Side-chain changes in a minibinder against UPF0225 protein CVT68_02440

Target, the bacterial UPF0225 protein CVT68_02440: MTTLPCPCGSGMGYARCCRPSVRGYATAATAEALMRSRYTAYVRRDAEYLLRTWHPSTAPDSVDVDDAVWLGLEVLATDAGGADDATGSVTFVARYQLPGGALEELRETSRFVREQGEWLYLYGDVD

Starting design, a 79-residue minibinder: MHQSYMYRLRRAFSRAAATGSPEARRRAEEARRAMLRFAQSIKHREIRLRLLRAALQDFERYGYEDGAREARRLLRRYQ

Predicted structure:
Amino acid sequence: MTTLPCPCGSGMGYARCCRPSVRGYATAATAEALMRSRYTAYVRRDAEYLLRTWHPSTAPDSVDVDDAVWLGLEVLATDAGGADDATGSVTFVARYQLPGGALEELRETSRFVREQGEWLYLYGDVD
Amino acid sequence: MHQSYMYRLRRAFSRAAATGSPEARRRAEEARRAMLRFAQSIKHREIRLRLLRAALQDFERYGYEDGAREARRLLRRYQ
Repeated sequence: MTTLPCPCGSGMGYARCCRPSVRGYATAATAEALMRSRYTAYVRRDAEYLLRTWHPSTAPDSVDVDDAVWLGLEVLATDAGGADDATGSVTFVARYQLPGGALEELRETSRFVREQGEWLYLYGDVD
Repeated sequence: MHQSYMYRLRRAFSRAAATGSPEARRRAEEARRAMLRFAQSIKHREIRLRLLRAALQDFERYGYEDGAREARRLLRRYQ
């Protein structure tokens, strides 16, 4: 009970889960690992990490992180996205709350590509 | 999760627009501007157009005519 749990809900401690990716010491080995690290980046309001891991063909000019309080992440399914794959997708549910707002859930299937050995977020379908 | 940002902005907009108080109108205006800024920041043409169409639909639904006019202008510009 002395280890800070990772915000992504993997069951691992933050230092052994998302922190190396978020802090730039390692790249995510799988699409799911990248997705979890990006969720953690939203929790931490780390716009730089989000842009760094976004495919340039679909990335915005800048990321405006809102004041959402992230309340949990559950990965429902993956399709491909392993260490030897070129593409992958992750379907998940995330819960959040905006200031002055109700509790919300969103379900997204995020799509990823691996280029030059690195996984990048391409695009997501909400719902 | 980038689609989730637009989704969250649209939820914030529609809730504030439905409430209608002076504070809620300020939040709706902030969300409206953020929606158009975010959509314009997307380089991918089809995604940008999809986001602009979604924003337009919301603005029309709640009678935010200035926002709707701007969204229509942007749709013509980027098509």

The binder's N-terminus starts among the target's aromatic residues, including Tyr42, Trp54, Phe92 and Tyr121. Its first helix lies against target strands bearing Tyr96, Glu104 and Leu106, while the link between its second and third helices meets the target loop from Thr58 to Asp61. All structures and binding effects here are computed, and would need experiments to confirm them. Each variant is built on and compared with the template, the best design so far.

1. H44L replaces a binder loop histidine that rests on target Thr58. Its effect on binding is a probable impairment. The model cannot place the variant reliably, so its contacts are unknown; histidine's polarity or shape may suit this loop better than leucine's.

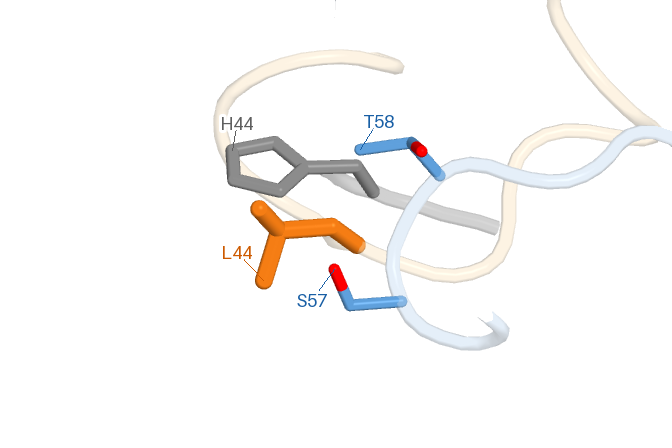
H44L beside target Ser57 and Thr58, with the old side chain gray, the new one orange and target residues blue. Each close-up shows one of several predicted models, with close polar atoms joined by dashes; only those that persist from model to model count as bonds in the text.

2. I42R puts a charge where the binder's loop isoleucine touches target Pro60. In the model, this appears to compromise binding. No dependable arrangement emerges, but a proline ring offers a nonpolar surface that would do little to compensate a charge stripped of its water.

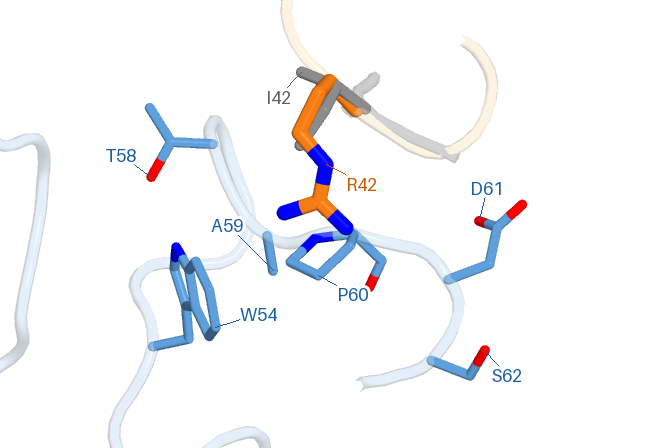
I42R laid onto the template's pose, near target Trp54, Pro60 and Asp61.

3. M1F changes the binder's first residue, which sits among target Tyr39, Tyr42, Trp70 and Phe92. The predicted outcome is essentially no change, and the template stays. Phenylalanine trades Trp70 for target Ala94 and loses a backbone hydrogen bond to target Tyr121, while binder Lys43 gains a salt bridge to target Asp61. Gains and losses may cancel.

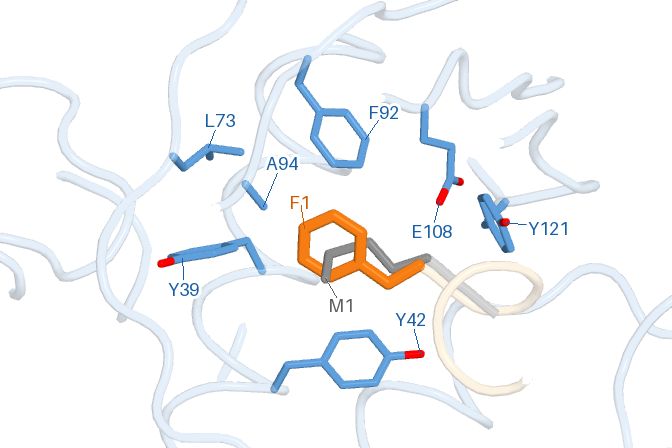
M1F among target Tyr39, Tyr42, Phe92 and Ala94.

4. I47M alters a residue of the binder's third helix that lies against target Thr58 and Tyr123. The variant is predicted to bind worse. Its geometry is uncertain, though flexible methionine may fit less snugly than branched isoleucine.

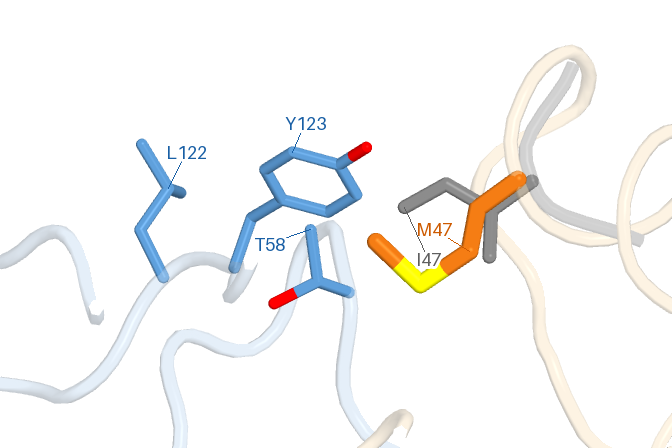
I47M beside target Thr58, Leu122 and Tyr123.

5. H2Q+Q3N+I42F changes three binder loop residues. On the target, His2 touches Trp54, Tyr121 and Tyr123; Gln3 touches Tyr123 and Gly124; and Ile42 touches Pro60. The result is a probable improvement, and this becomes the template. Gln2 hydrogen-bonds to target Tyr42, and Asn3 to the backbone of target Gly124, while Phe42 spans target Trp54, Ala59 and Pro60. Broader nonpolar packing and new hydrogen bonds could both help, but their shares cannot be separated.

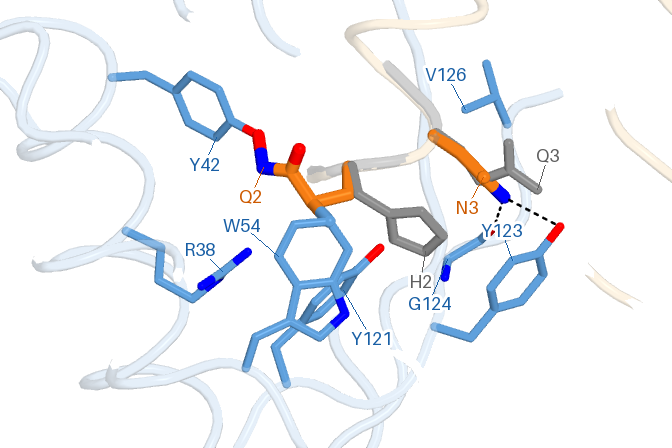
H2Q+Q3N near target Tyr42, Trp54, Tyr121 and Gly124.

6. I47F places a ring where binder Ile47 meets target Thr58. The calculation suggests that it weakens binding. There is no trustworthy pose to inspect, but with methionine also disfavored, hydrophobic character alone seems insufficient here.

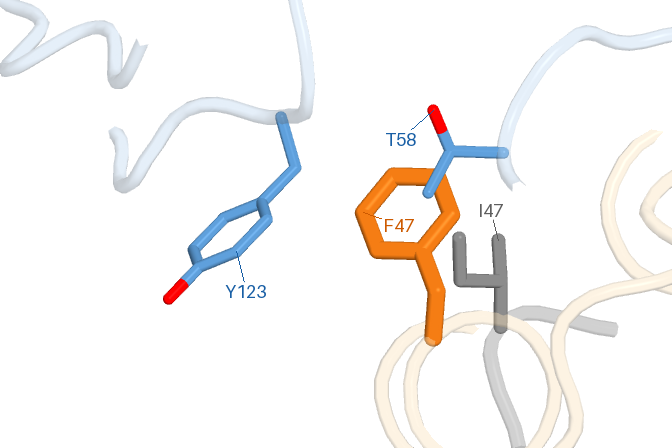
I47F beside target Thr58 and Tyr123.

7. H44Y enlarges binder His44, which now only grazes target Ser57 and Thr58. The expected outcome for binding is a decline, with no clear placement. Such light contacts do not explain the loss; since leucine also fares worse, histidine may support the binder's own loop.

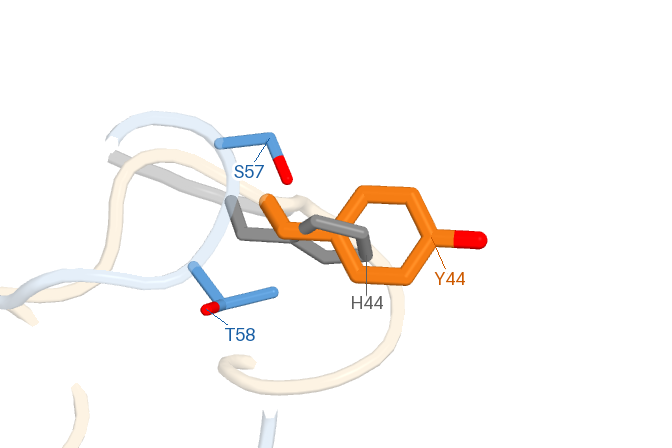
H44Y beside target Ser57 and Thr58.

8. M1V+R15M+K43M replaces binder Met1 in the target's aromatic cluster, Arg15, which pairs with target Glu104, and Lys43, which brushes target Ala59. The variant is predicted to bind far worse, and its contacts are unresolved. Losing two positive charges against an acidic target could hurt, as could branching at position 1, but no change is isolated.

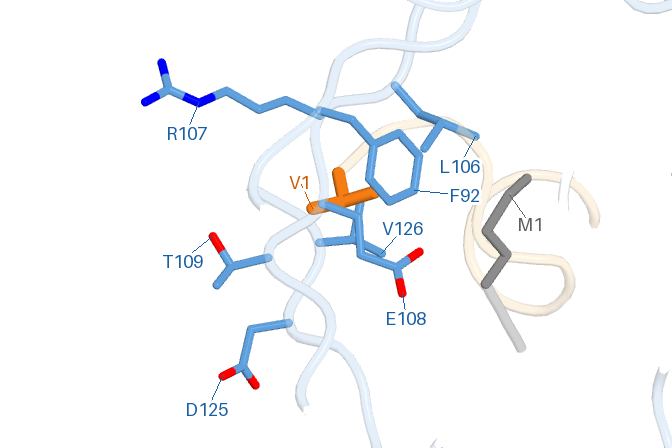
M1V laid onto the template's pose, near target Phe92, Leu106 and Glu108.

9. R37L removes an arginine in the binder's second helix that has no consistent target contact. This is a probable impairment to binding. The template's contacts offer no explanation, and the variant has no settled pose. Longer-range attraction to the acidic target, or a preference for a polar surface residue, may matter.

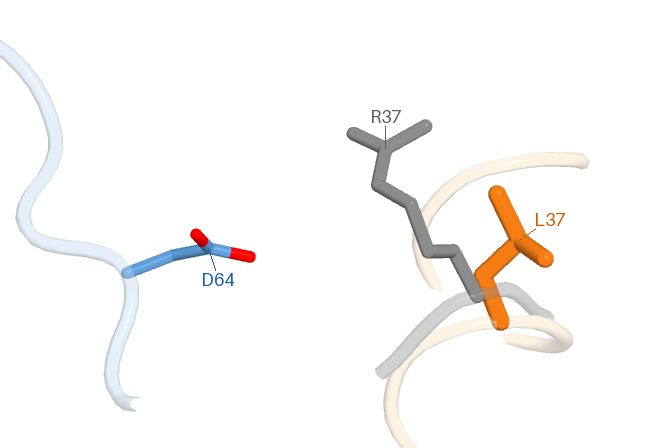
R37L near target Asp64.

10. N3F replaces the binder asparagine that hydrogen-bonds to the backbone of target Gly124. In the model it appears to be neutral, and Asn3 stays. The ring skims target Glu108, Tyr121, Tyr123, Gly124 and Val126, and this diffuse contact may offset the lost bond.

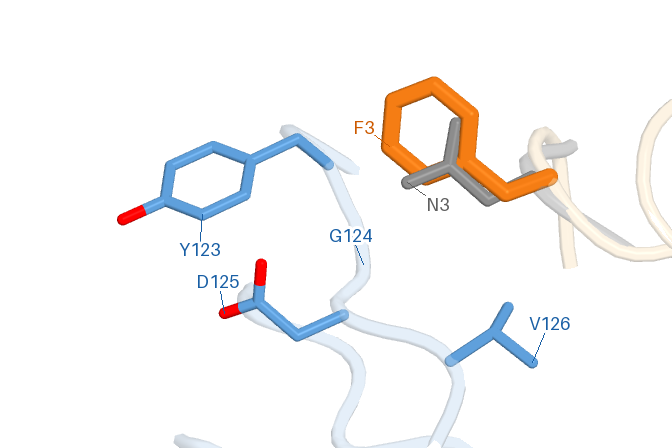
N3F beside target Tyr123, Gly124, Asp125 and Val126.

11. R15S shortens a residue of the binder's first helix that forms a salt bridge with target Glu104. Computed binding shows no real change, and Arg15 stays. Serine makes no lasting contact, and binder Ser4 loses its contact with target Leu106. The bridge seems dispensable, perhaps because binder Arg11 also pairs with Glu104.

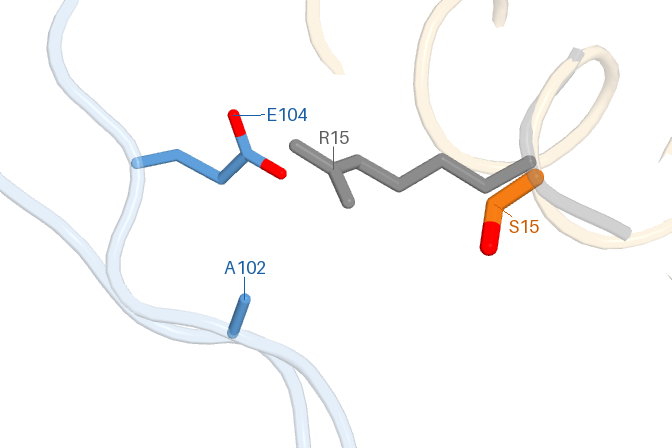
R15S near target Ala102 and Glu104.

12. I47T swaps the binder isoleucine against target Thr58 for a smaller, polar residue. The variant is expected to bind worse. Its placement is unclear, but threonine keeps the branch near the backbone, which suggests that branching needs enough nonpolar bulk to go with it.

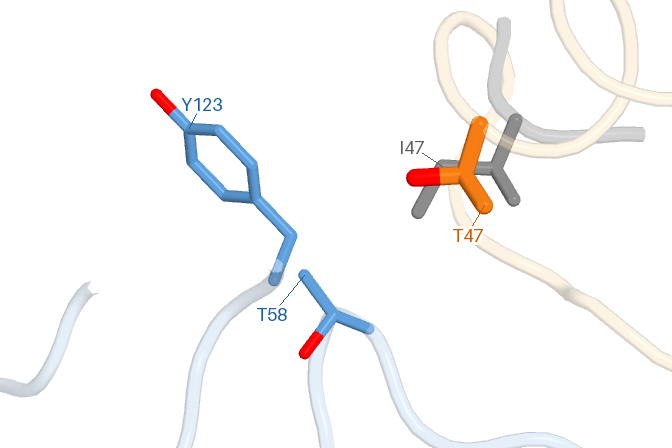
I47T beside target Thr58 and Tyr123.

13. I47P puts proline at the same contact with target Thr58. The prediction is a probable impairment, without a usable pose. Proline may disturb the binder's helix, and like the other replacements it gives up isoleucine's particular shape.

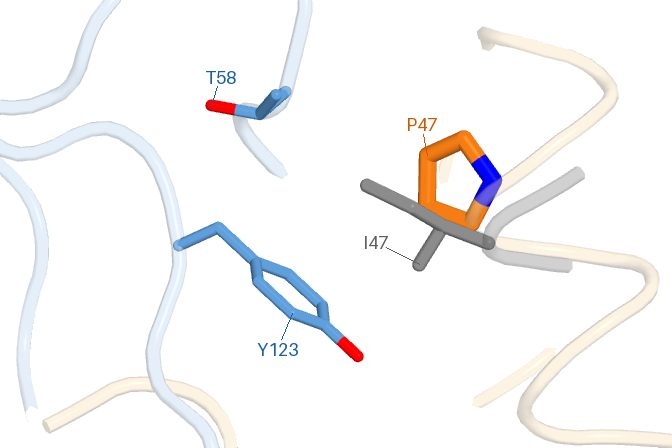
I47P beside target Thr58 and Tyr123.

14. R8Y+R11E+F42L changes three binder contacts. Arg8 pairs with target Asp66 and leans on Trp70 and Tyr96, Arg11 pairs with target Glu104, and Phe42 covers target Trp54, Ala59 and Pro60. In the model, the combination appears to compromise binding severely. No reliable complex results. Repulsion between Glu11 and target Glu104 is plausible, as is reduced packing by leucine, but this variant cannot apportion the loss.

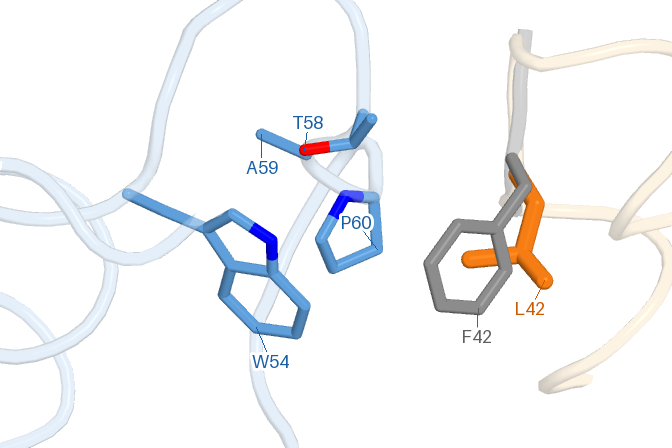
F42L laid onto the template's pose, near target Trp54, Ala59 and Pro60.

15. Q2R replaces the binder glutamine that hydrogen-bonds to target Tyr42 and sits against Trp54 and Tyr121. The predicted outcome for binding is a decline. New contacts cannot be assigned, though a longer, charged side chain may be hard to accommodate among these rings.

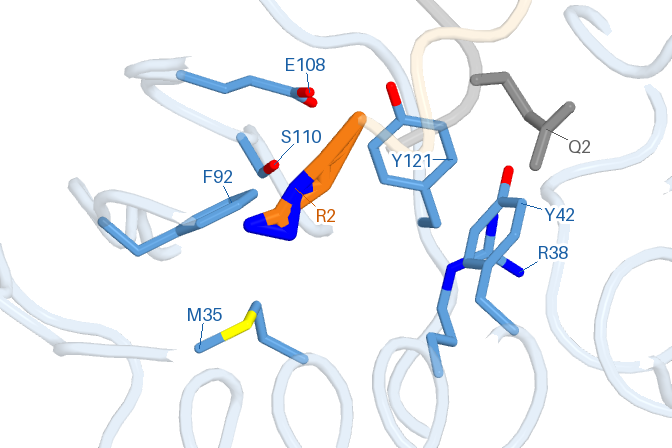
Q2R laid onto the template's pose, near target Arg38, Tyr42 and Tyr121.

16. R8Y alone replaces the binder arginine that pairs with target Asp66 and touches Trp70 and Tyr96. The variant is predicted to bind better and becomes the template. Tyr8 lies against target Ala68, Tyr96, Leu98 and Pro99, a largely nonpolar patch that probably suits a ring. Binder Ser4 gains hydrogen bonds to target Glu108, and binder Arg11 reaches target Leu98. These gains apparently outweigh losing the salt bridge, binder Met1's hydrogen bond to target Tyr42 and binder Tyr5's contact with Asp66.

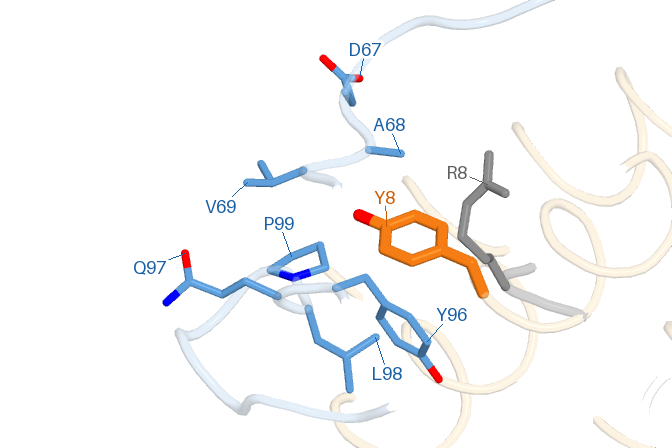
R8Y among target Ala68, Tyr96, Leu98 and Pro99.

17. M1S puts a small polar residue in place of the binder methionine nestled among target Tyr39, Tyr42, Trp70 and Phe92. The prediction is a large improvement, and this becomes the template. Ser1 only grazes target Gly124 and Asp125, but its neighbors exchange partners. Binder Gln2 leaves target Trp54 and Tyr121 for a backbone-to-backbone hydrogen bond with Gly124. Binder Asn3 gives up its bond to Gly124, rests on Trp54 and hydrogen-bonds to Tyr121. Releasing the bulky first residue probably lets the terminus settle more favorably.

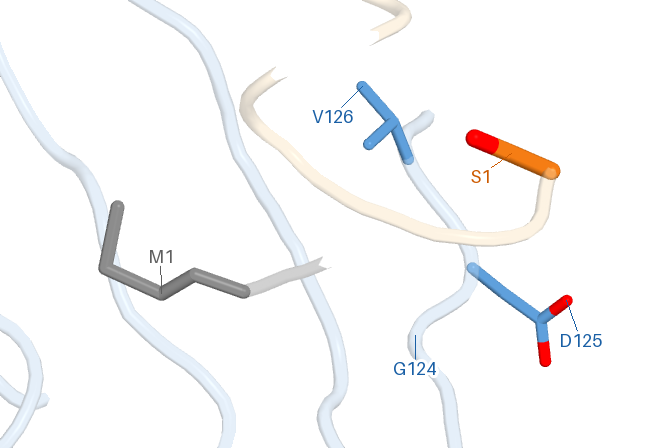
M1S, with the old binder laid onto the new pose, near target Gly124, Asp125 and Val126.

18. S1Q+Y8F+R11K alters binder Ser1, lightly touching target Gly124 and Asp125; Tyr8, against target Ala68, Tyr96 and Leu98; and Arg11, paired with target Glu104. The calculation points to much weaker binding and yields no firm pose. A larger first residue, the missing hydroxyl or lysine's shorter reach could each contribute. Keeping the ring and the charge is not enough in this combination.

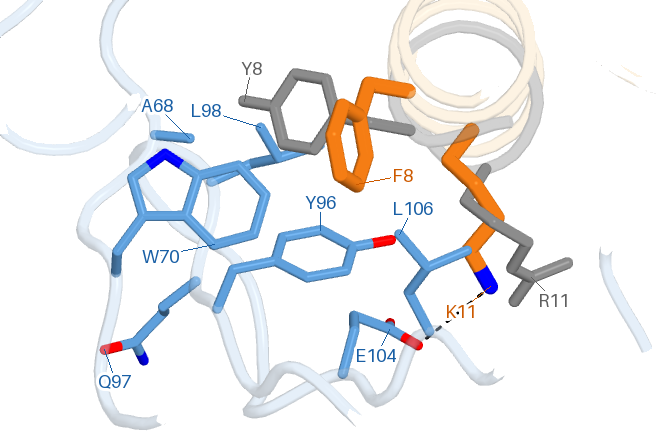
Y8F+R11K near target Ala68, Tyr96, Leu98 and Glu104.

19. R11E alone reverses the binder's charge in its salt bridge with target Glu104. The predicted outcome for binding is a steep decline. Glu11 touches target Leu98 but sits close to Glu104, making repulsion a likely cause. Binder Gln2 and Asn3 also lose the contacts they gained with M1S. The same reversal may have contributed to the loss in variant 14, although that template differed.

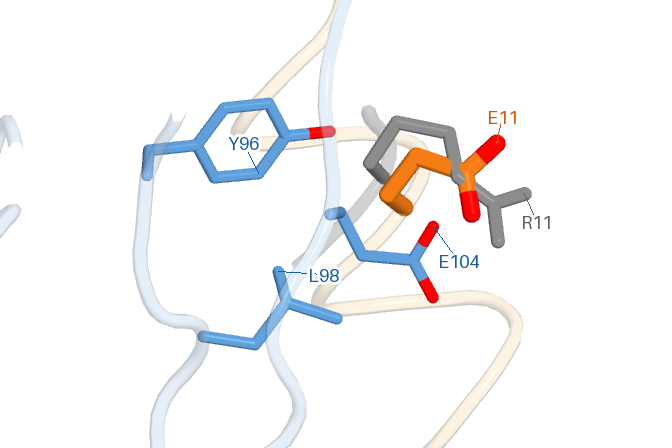
R11E beside target Tyr96, Leu98 and Glu104.

The best design is variant 17, which carries M1S+H2Q+Q3N+R8Y+I42F and is predicted to bind far better than the start, with a confidently modelled interface: SQNSYMYYLRRAFSRAAATGSPEARRRAEEARRAMLRFAQSFKHREIRLRLLRAALQDFERYGYEDGAREARRLLRRYQ

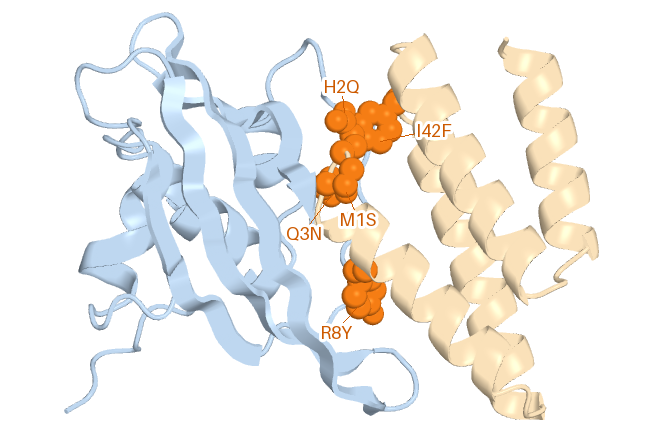
The final complex, with the target pale blue, the binder pale orange and side chains that differ from the start as orange spheres.

On the binder's first helix, the predictions favor tyrosine at position 8 against target Ala68, Tyr96 and Leu98, and arginine at 11 opposite target Glu104; Arg15 seems less important. At the N-terminus they favor a small serine at position 1, with Gln2 and Asn3 hydrogen-bonding to target Gly124 and Tyr121. Binder Ser4, Tyr5, Tyr7, Phe38 and Ser41 also line the interface, but their preferences are untested.

Along the target's Thr58 to Asp64 loop, the predictions favor a nonpolar residue at binder position 42, though phenylalanine's benefit is never isolated. They also favor keeping binder His44, Ile47 and Arg37, the last of which pairs with target Asp64 in the final model.

The changes to avoid, by these predictions, are an acid at binder position 11, arginine at 2 or 42, leucine at 37, and any of the tested replacements for His44 or Ile47. Contacts alone are an incomplete guide: the well-packed Met1 is better replaced by serine, while the lightly engaged His44 is better kept.